The target is a bacterial TIGR00725 family protein.

Target sequence: MRQVAVIGSSSALPEDEIYQFAYNLGLELGKRNLVVVCGGRTGVMEAVCKGVKDSGKGITVGILTTYDGSDGNPYLDIKINTGLGWNRNPLVVASGEVVLAVGGHFGTLSEIAYAKILNKTVIGYKTHRVEGVIQVSSLEEMLELLDSHLK

Starting minibinder sequence: GFREKFYSNMGRVTAEEAIEAAEEEVEDEEQRELWKELFRLAKDDEEFRAQAVNFFFMALENDNNKFILSVLRQMIEELQ

Predicted starting complex, target first:
């Protein structure tokens, strides 16, 4: 199974457009039977995991900050309990063939920078403009670029 | 040293420790001063500070100074 990484704000709420985008992204990633790797927490991470689960296919993987997995959302199939705190963030982007960035705050910007240092393709929706990030304006555009990469 | 402390302390270090590390480790003056400014702005946000220090370690092994400077400037802008 092929692996993609998803990053984004932990503070997005279900009524937010960004959360709804991430959920719909999760549905489409699940339909593609992908392994979705994320930080496994709330907001965008939760929304995308929920979408994958609701698709009935794919696998959700959370690379978590704690040894006991207590920071994980309820939609994770696999929890990797690193105990590394925020030092786990590079592992998320390193584990995807491509990185999908959805919205974001300062933490998302650092993860985008990690991904570019690791020479990963980064496709972003309503995220920070960093040199080399491919900005898209719709889910359909994001999926088109993802599908082209996965060929 | 600073790297060992960072990893042994689950990514928790003070802004002062990070600033001292930037002063000691970063050769490019402009990049060094931007790291120090970033860590000062992240003084009260342990979560963001830990992420910034992690980026710092990766950046120390990267020779694309222009890219590093552009990311640092954007991070500082976002905190203001």
């Amino acid at each position: 199974m092929r692996q993609v990484a998803v990053i984004g704000s932990s503070s997005a709420l279900p009524e937010d457009e960004i959360y709804q985008f991430a959920y719909n992204l999760g549905l489409e990633l699940g339909k593609r039977n992908l392994v979705v790797v994320c930080g496994g927490r709330t907001g965008v991470m939760e929304a995308v995991c929920k979408g994958v689960k609701d698709s009935g296919k794919g696998i959700t993987v959370g690379i978590l900050t704690t040894y006991d997995g207590s920071d994980g959302n309820p939609y994770l199939d696999i929890k990797i309990n690193t105990g590394l705190g925020w030092n786990r963030n590079p592992l998320v982007v390193a584990s995807g063939e491509v990185v999908l960035a959805v919205g974001g705050h300062f933490g998302t910007l650092s993860e985008i920078a990690y991904a570019k240092i690791l020479n990963k393709t980064v496709i972003g929706y309503k995220t920070h403009r960093v040199e080399g990030v491919i900005q898209v304006s719709s889910l359909e555009e994001m999926l088109e670029l993802l599908d082209s990469h996965l060929k | 040293g600073f790297r060992e402390k960072f990893y042994s302390n689950m990514g928790r270090v003070t802004a002062e420790e990070a600033i001292e590390a930037a002063e000691e480790e970063v050769e490019d003056e402009e990049q060094r001063e931007l790291w120090k400014e970033l860590f000062r702005l992240a003084k009260d946000d342990e979560e963001f500070r830990a992420q910034a220090v992690n980026f710092f370690f990766m950046a120390l092994e990267n020779d694309n100074n222009k890219f590093i400077l552009s990311v640092l400037r954007q991070m500082i802008e976002e905190l203001q």

All structures here are computed rather than measured, as is every verdict on whether a swap strengthens, weakens or maintains binding.

The first mutant, p.Phe55His, scores far below the starting design, which remains the baseline. In the binder's fourth helix, Phe55 rests against the target's Ala113, Tyr114 and Ile117, whereas the histidine mutant cannot be placed on the target with confidence. A smaller, more polar ring is probably a poor partner for this largely nonpolar surface.

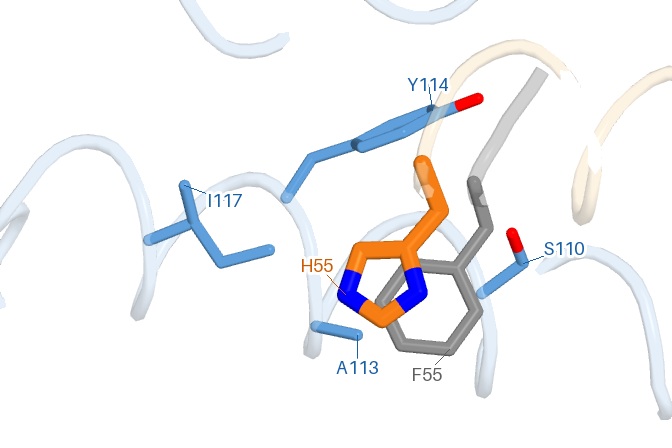
The p.Phe55His swap beside target Ala113, Tyr114 and Ile117, with the old side chain in gray, the new one in orange and target residues in blue. These views use one predicted model apiece and draw its polar contacts as dashes; some don't hold up in repeat predictions, and the text doesn't count them.

In the first helix, p.Phe6Leu is predicted to be deleterious. The binder's Phe6 lies against target Asn87, and with leucine the model finds no reliable binding arrangement. A flat ring may cover the asparagine amide better than a branched chain does.

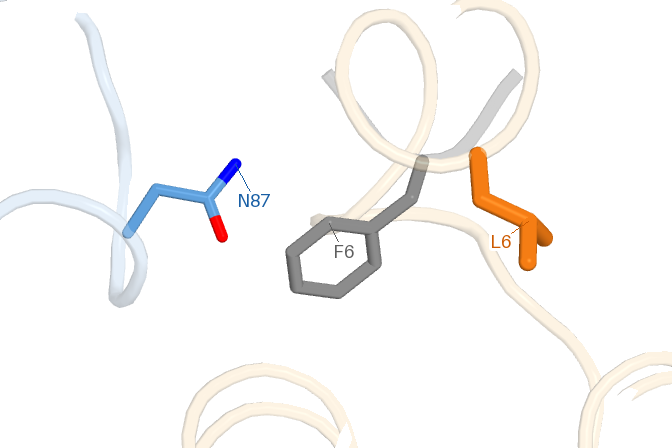
The p.Phe6Leu swap near target Asn87, with the mutant laid onto the earlier design's pose.

The p.Gln51Asn swap, in the fourth helix, brings a large predicted gain and becomes the baseline. Glutamine contacts target Gly107 and hydrogen-bonds to Ser110. Asparagine instead hydrogen-bonds to Asn89 and fits against Phe106 and Ser110, while a backbone hydrogen bond with target Tyr114 persists. Elsewhere, binder Met10 meets target Leu84 and binder Val71 leaves target Ala113. The amide, now on a chain one carbon shorter, seems better positioned among these polar neighbours.

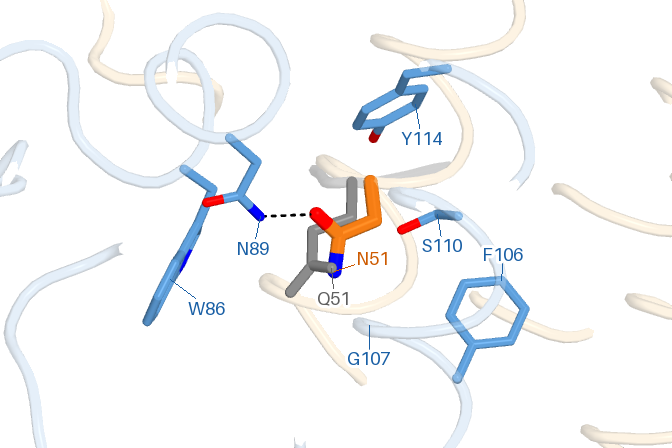
The p.Gln51Asn swap among target Asn89, Phe106, Gly107, Ser110 and Tyr114.

With p.Met10Gly, the binder is inferior by the score. Met10, in a loop, leans on target Gly83 and Leu84, but glycine only grazes the stretch from Leu84 to Asn87. Binder Leu38 and Leu79 also lose target Phe106. Removing the side chain probably costs nonpolar contact and loosens the loop.

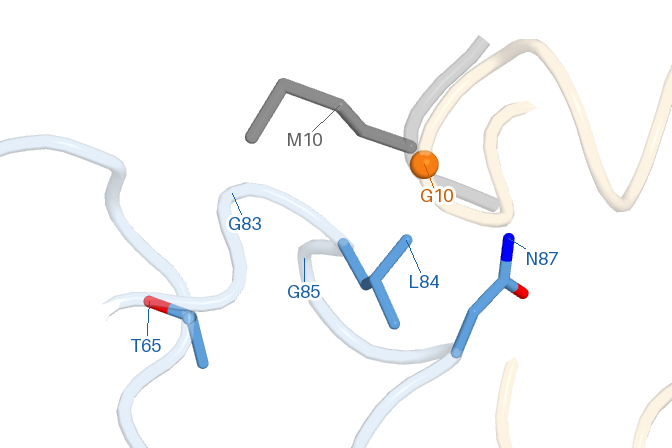
The p.Met10Gly swap beside target Gly83, Leu84, Gly85 and Asn87.

The p.Phe55Val mutant is expected to be a much weaker binder. Valine keeps target Ala113 and Tyr114 and adds Ser110, but no longer reaches Ile117. Binder Leu38 and Asn51 come away from target Phe106 as well. Taken with the histidine result, this suggests that the site needs a side chain both large and hydrophobic.

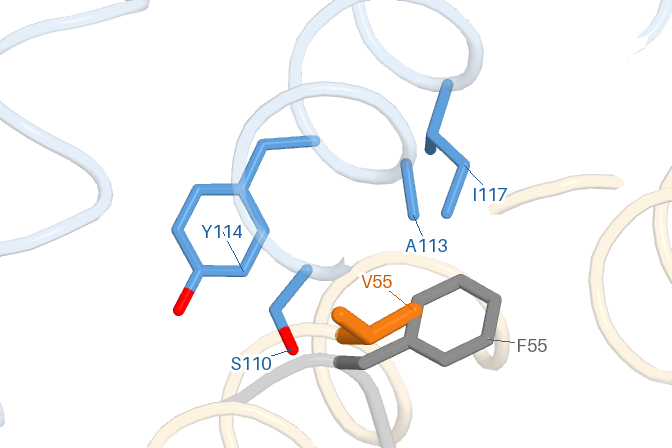
The p.Phe55Val swap with target Ser110, Ala113, Tyr114 and Ile117.

A large predicted loss follows p.Met75Arg, in the fifth helix. Methionine nestles against target Phe106, Leu109 and Ser110, while arginine leaves the placement of the binder uncertain. The likely difficulty is burying a positive charge on a mostly nonpolar patch.

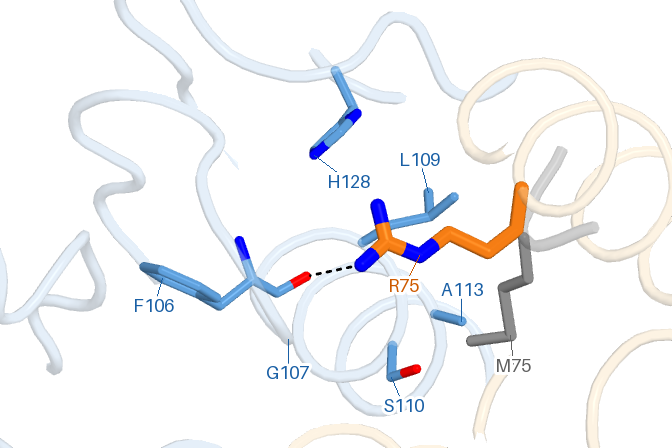
The p.Met75Arg swap near target Phe106, Leu109 and Ser110.

Earlier in the same helix, p.Phe67Leu scores below the baseline. Phenylalanine spans target Lys116 and Val130, and leucine retains only Lys116. Binder Ser70 gains a hydrogen bond to target Glu131, but binder Gln74 loses its bond to the backbone of target Arg129. Leucine appears too small to bridge the target's helix and neighbouring loop.

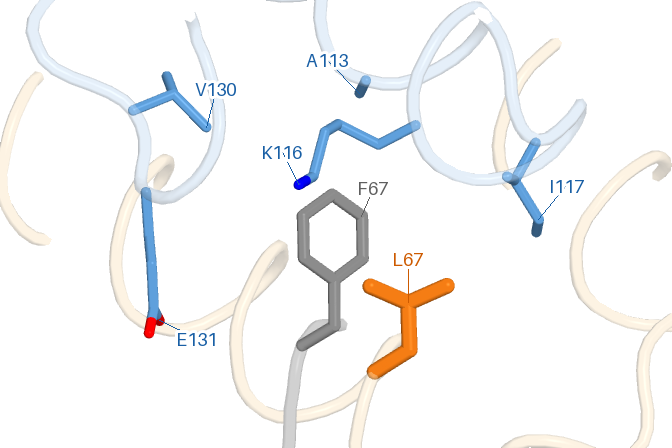
The p.Phe67Leu swap with target Lys116, Val130 and Glu131.

The p.Ala59Leu swap, in the fourth helix, is predicted to be strongly deleterious. Alanine scarcely reaches target Ile117, and leucine makes full contact with it. However, binder Asn51 and Phe55 both lose interactions with target Tyr114, and Asn51 loses Ser110 too. The added bulk may lever the helix away from more valuable partners.

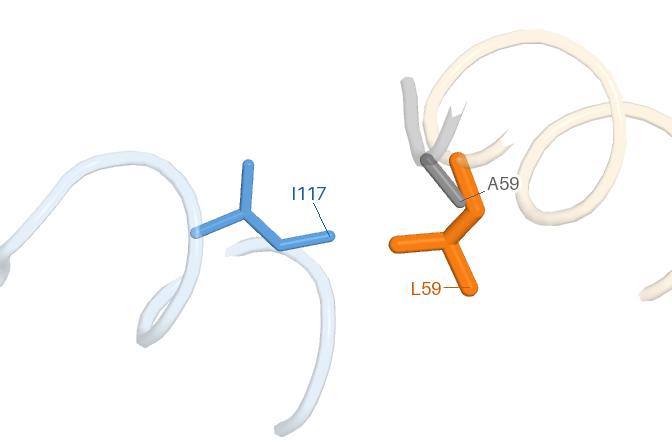
The p.Ala59Leu swap next to target Ile117.

Next, p.Gln74Glu gives a predicted loss. In the fifth helix, the binder's glutamine touches target Leu109 and hydrogen-bonds to the backbone of Arg129. Glutamate keeps only the Leu109 contact. Its carboxylate cannot donate a hydrogen bond, so the swap plausibly leaves a charge beside a nonpolar side chain with nothing to compensate.

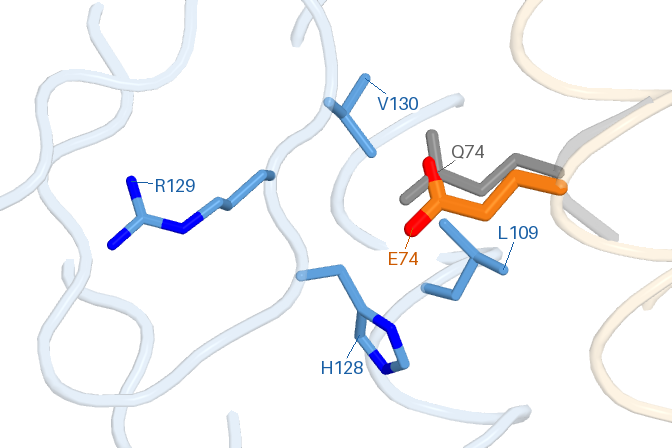
The p.Gln74Glu swap among target Leu109, His128, Arg129 and Val130.

The p.Ala59Met mutant falls far below the baseline in score. Methionine presses on target Ile117, which alanine only brushes, but binder Asn51 loses target Ser110, binder Leu38 loses Phe106, and binder Gln74 loses its bond to Arg129. Since a flexible chain fares as poorly as branched leucine, size itself seems to be the obstacle.

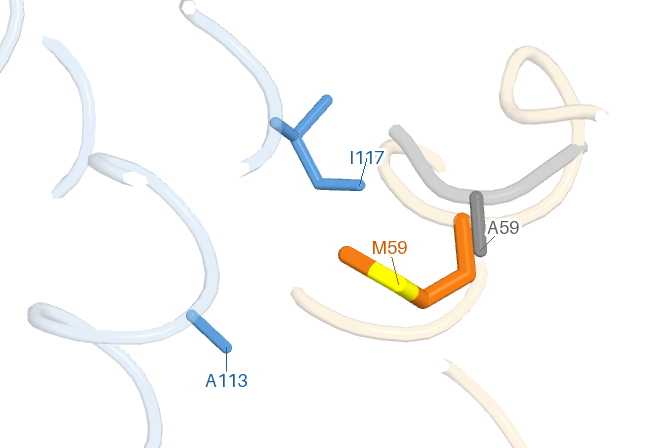
The p.Ala59Met swap near target Ala113 and Ile117.

The p.Gln74Met swap is predicted to be beneficial and is carried forward. Methionine gives up the hydrogen bond to the target's Arg129 backbone but extends the contact from Leu109 to His128 and Val130. This broader nonpolar coverage apparently outweighs both that bond and the loss of binder Met10's contact with target Leu84.

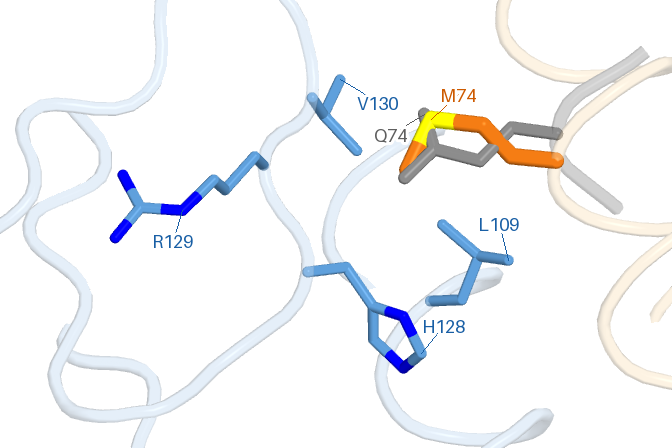
The p.Gln74Met swap among target Leu109, His128, Arg129 and Val130.

In the fourth helix, p.Phe48His is superior by the score and joins the baseline. Both rings lie against target Phe106, so the local contacts do not explain the gain. Farther away, binder Met10 and Arg12 form hydrogen bonds with target Asn87 and Gly83, respectively, and binder Glu46 meets target Trp86. Meanwhile, binder Phe6 leaves Asn87 and binder Asn54 loses its bond to the Trp86 backbone. The benefit may come from this resettling.

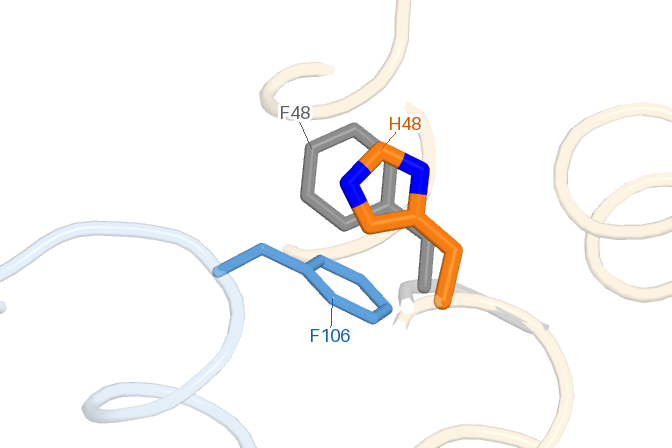
The p.Phe48His swap against target Phe106.

The p.Met74Arg mutant scores about level with the baseline, so methionine stays. Arginine trades the packing on target Leu109, His128 and Val130 for a hydrogen bond to the Arg129 backbone. The position seems to accept either nonpolar coverage or a long hydrogen-bond donor, and glutamate offers neither. Why arginine matches methionine when glutamine falls short is not clear from the contacts.

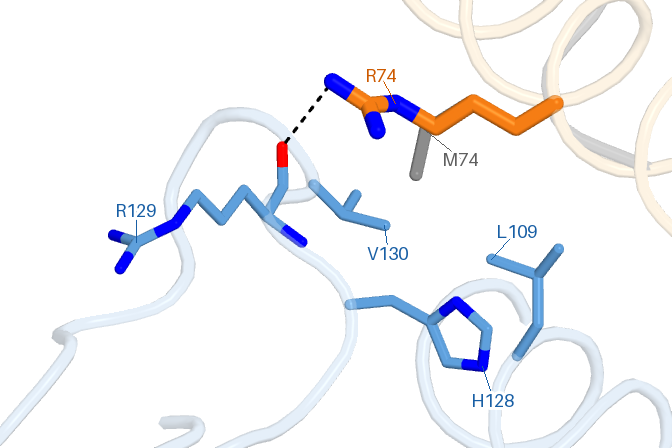
The p.Met74Arg swap with target Leu109, His128, Arg129 and Val130.

Back in the fourth helix, p.Glu47Ala is predicted to be neutral and is not kept. Alanine touches target Trp86 just as glutamate does. The contact probably depends on the atoms nearest the backbone, with little help from the acidic tip.

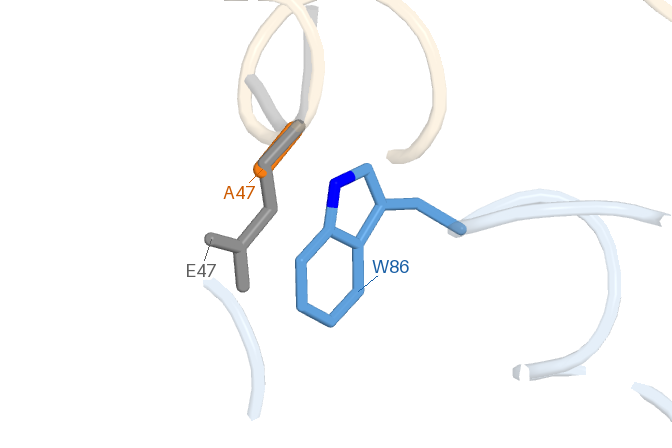
The p.Glu47Ala swap beside target Trp86.

The neighbouring swap, p.Glu46Ala, also leaves the score about the same, and the baseline stands. Glutamate rests on target Trp86, which alanine hardly reaches. Binder Met10 and Arg12 lose their hydrogen bonds, while binder Gly11 gains one with target Asn87 and binder Asn54 bonds to Trp86 and Tyr114. These exchanges may roughly cancel.

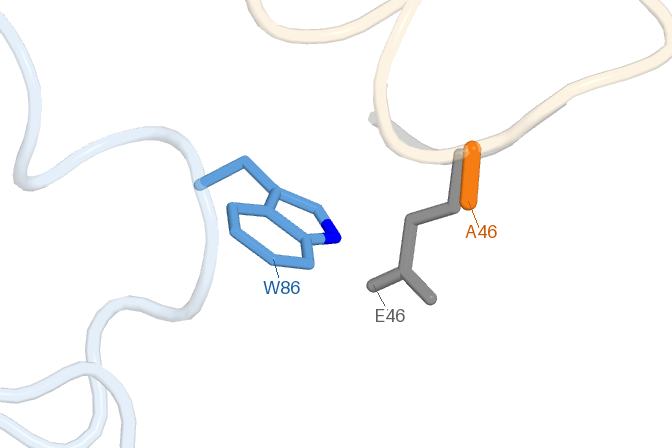
The p.Glu46Ala swap beside target Trp86.

Neither a gain nor a loss is predicted for p.Arg12Gln, and arginine is retained. From its loop, the binder's Arg12 hydrogen-bonds to the backbone of target Gly83, whereas glutamine merely skims Asn87. That bond appears to be worth little, perhaps because water can readily replace it.

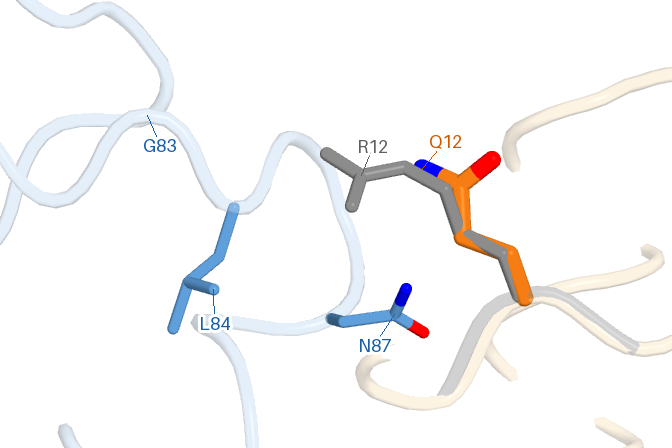
The p.Arg12Gln swap near target Gly83, Leu84 and Asn87.

The p.Phe67Tyr mutant is expected to bind more weakly than the baseline. Tyrosine keeps target Lys116 but exchanges Val130 for Glu131 and Gly132, and among other shifts binder Met74 loses target His128. The added hydroxyl may displace the ring. Leucine and tyrosine both forfeit Val130, which points to that contact as a reason phenylalanine is preferred.

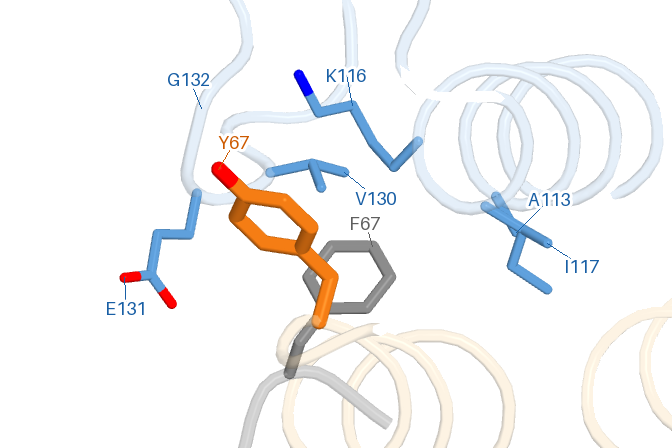
The p.Phe67Tyr swap with target Lys116, Val130, Glu131 and Gly132.

For p.Glu47Asp, the predicted effect is negligible, and glutamate remains. The shorter acid still contacts target Trp86. Together with the alanine result, this suggests that neither length nor charge matters much here.

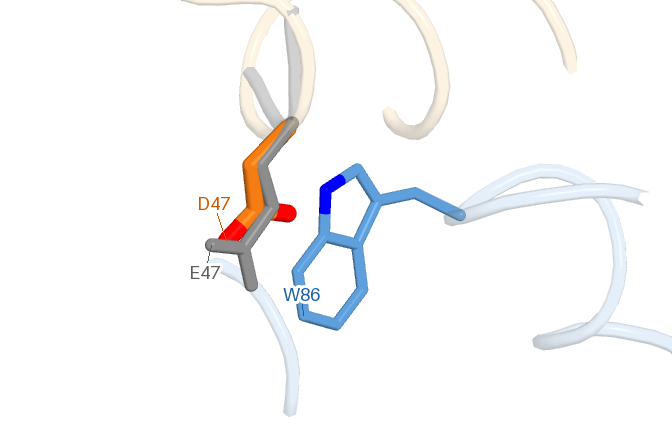
The p.Glu47Asp swap beside target Trp86.

In the third helix, p.Leu38Tyr is far inferior by the score. Tyrosine, like leucine, contacts target Phe106, but binder Asn51 loses that same ring, binder Met74 loses target His128, and binder Glu78 loses target His105. The larger side chain probably crowds a site that several binder residues share.

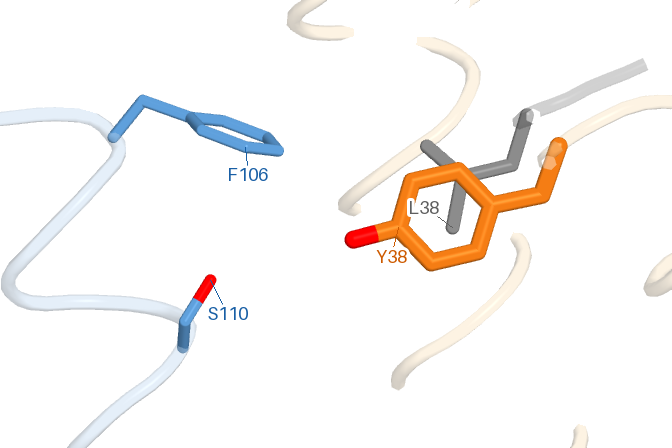
The p.Leu38Tyr swap near target Phe106 and Ser110.

The best design therefore combines p.Gln51Asn, p.Gln74Met and p.Phe48His. It scores far above the starting design, and its interface is modelled with confidence.

Final minibinder sequence: GFREKFYSNMGRVTAEEAIEAAEEEVEDEEQRELWKELFRLAKDDEEHRANAVNFFFMALENDNNKFILSVLRMMIEELQ

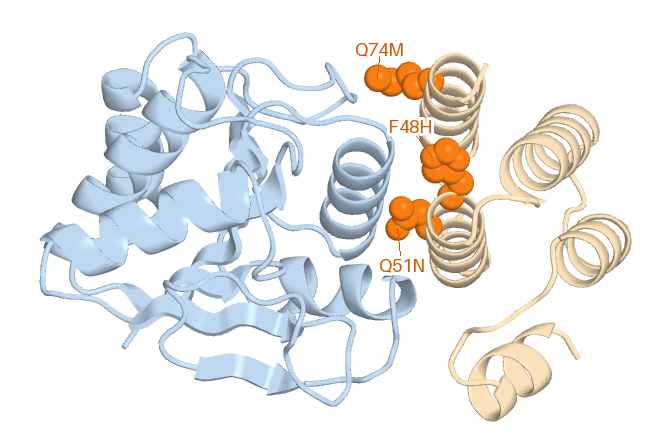
The final complex, with the target in pale blue, the binder in pale orange and the side chains that differ from the start as orange spheres.

The predictions favor a binder whose fourth and fifth helices cover the target's nonpolar surface from Phe106 to Ile117. Binder position 55 calls for a large hydrophobic ring against target Ala113, Tyr114 and Ile117, and position 67 for phenylalanine bridging target Lys116 and Val130. Methionine suits position 75, over target Phe106, Leu109 and Ser110. At position 51, the short amide of asparagine is favored, hydrogen-bonding to target Asn89 and Tyr114. Binder Asn54 and Met58 also lie against target Pro90 and Tyr114 in the model, although neither is tested by a swap.

Around that core, the predictions favor histidine at binder position 48, leucine at 38, and methionine or arginine at 74. Phe6 and Met10 are preferred to their smaller replacements, though both comparisons come from earlier baselines and Phe6 later leaves the interface. Binder positions 12, 46 and 47 tolerate the swaps tried.

The changes predicted to weaken binding include bulk at binder positions 38 and 59, a smaller or more polar side chain at 55 or 67, arginine at 75 and glutamate at 74. On this target, a new contact seems to help only when the central residues can keep their fit.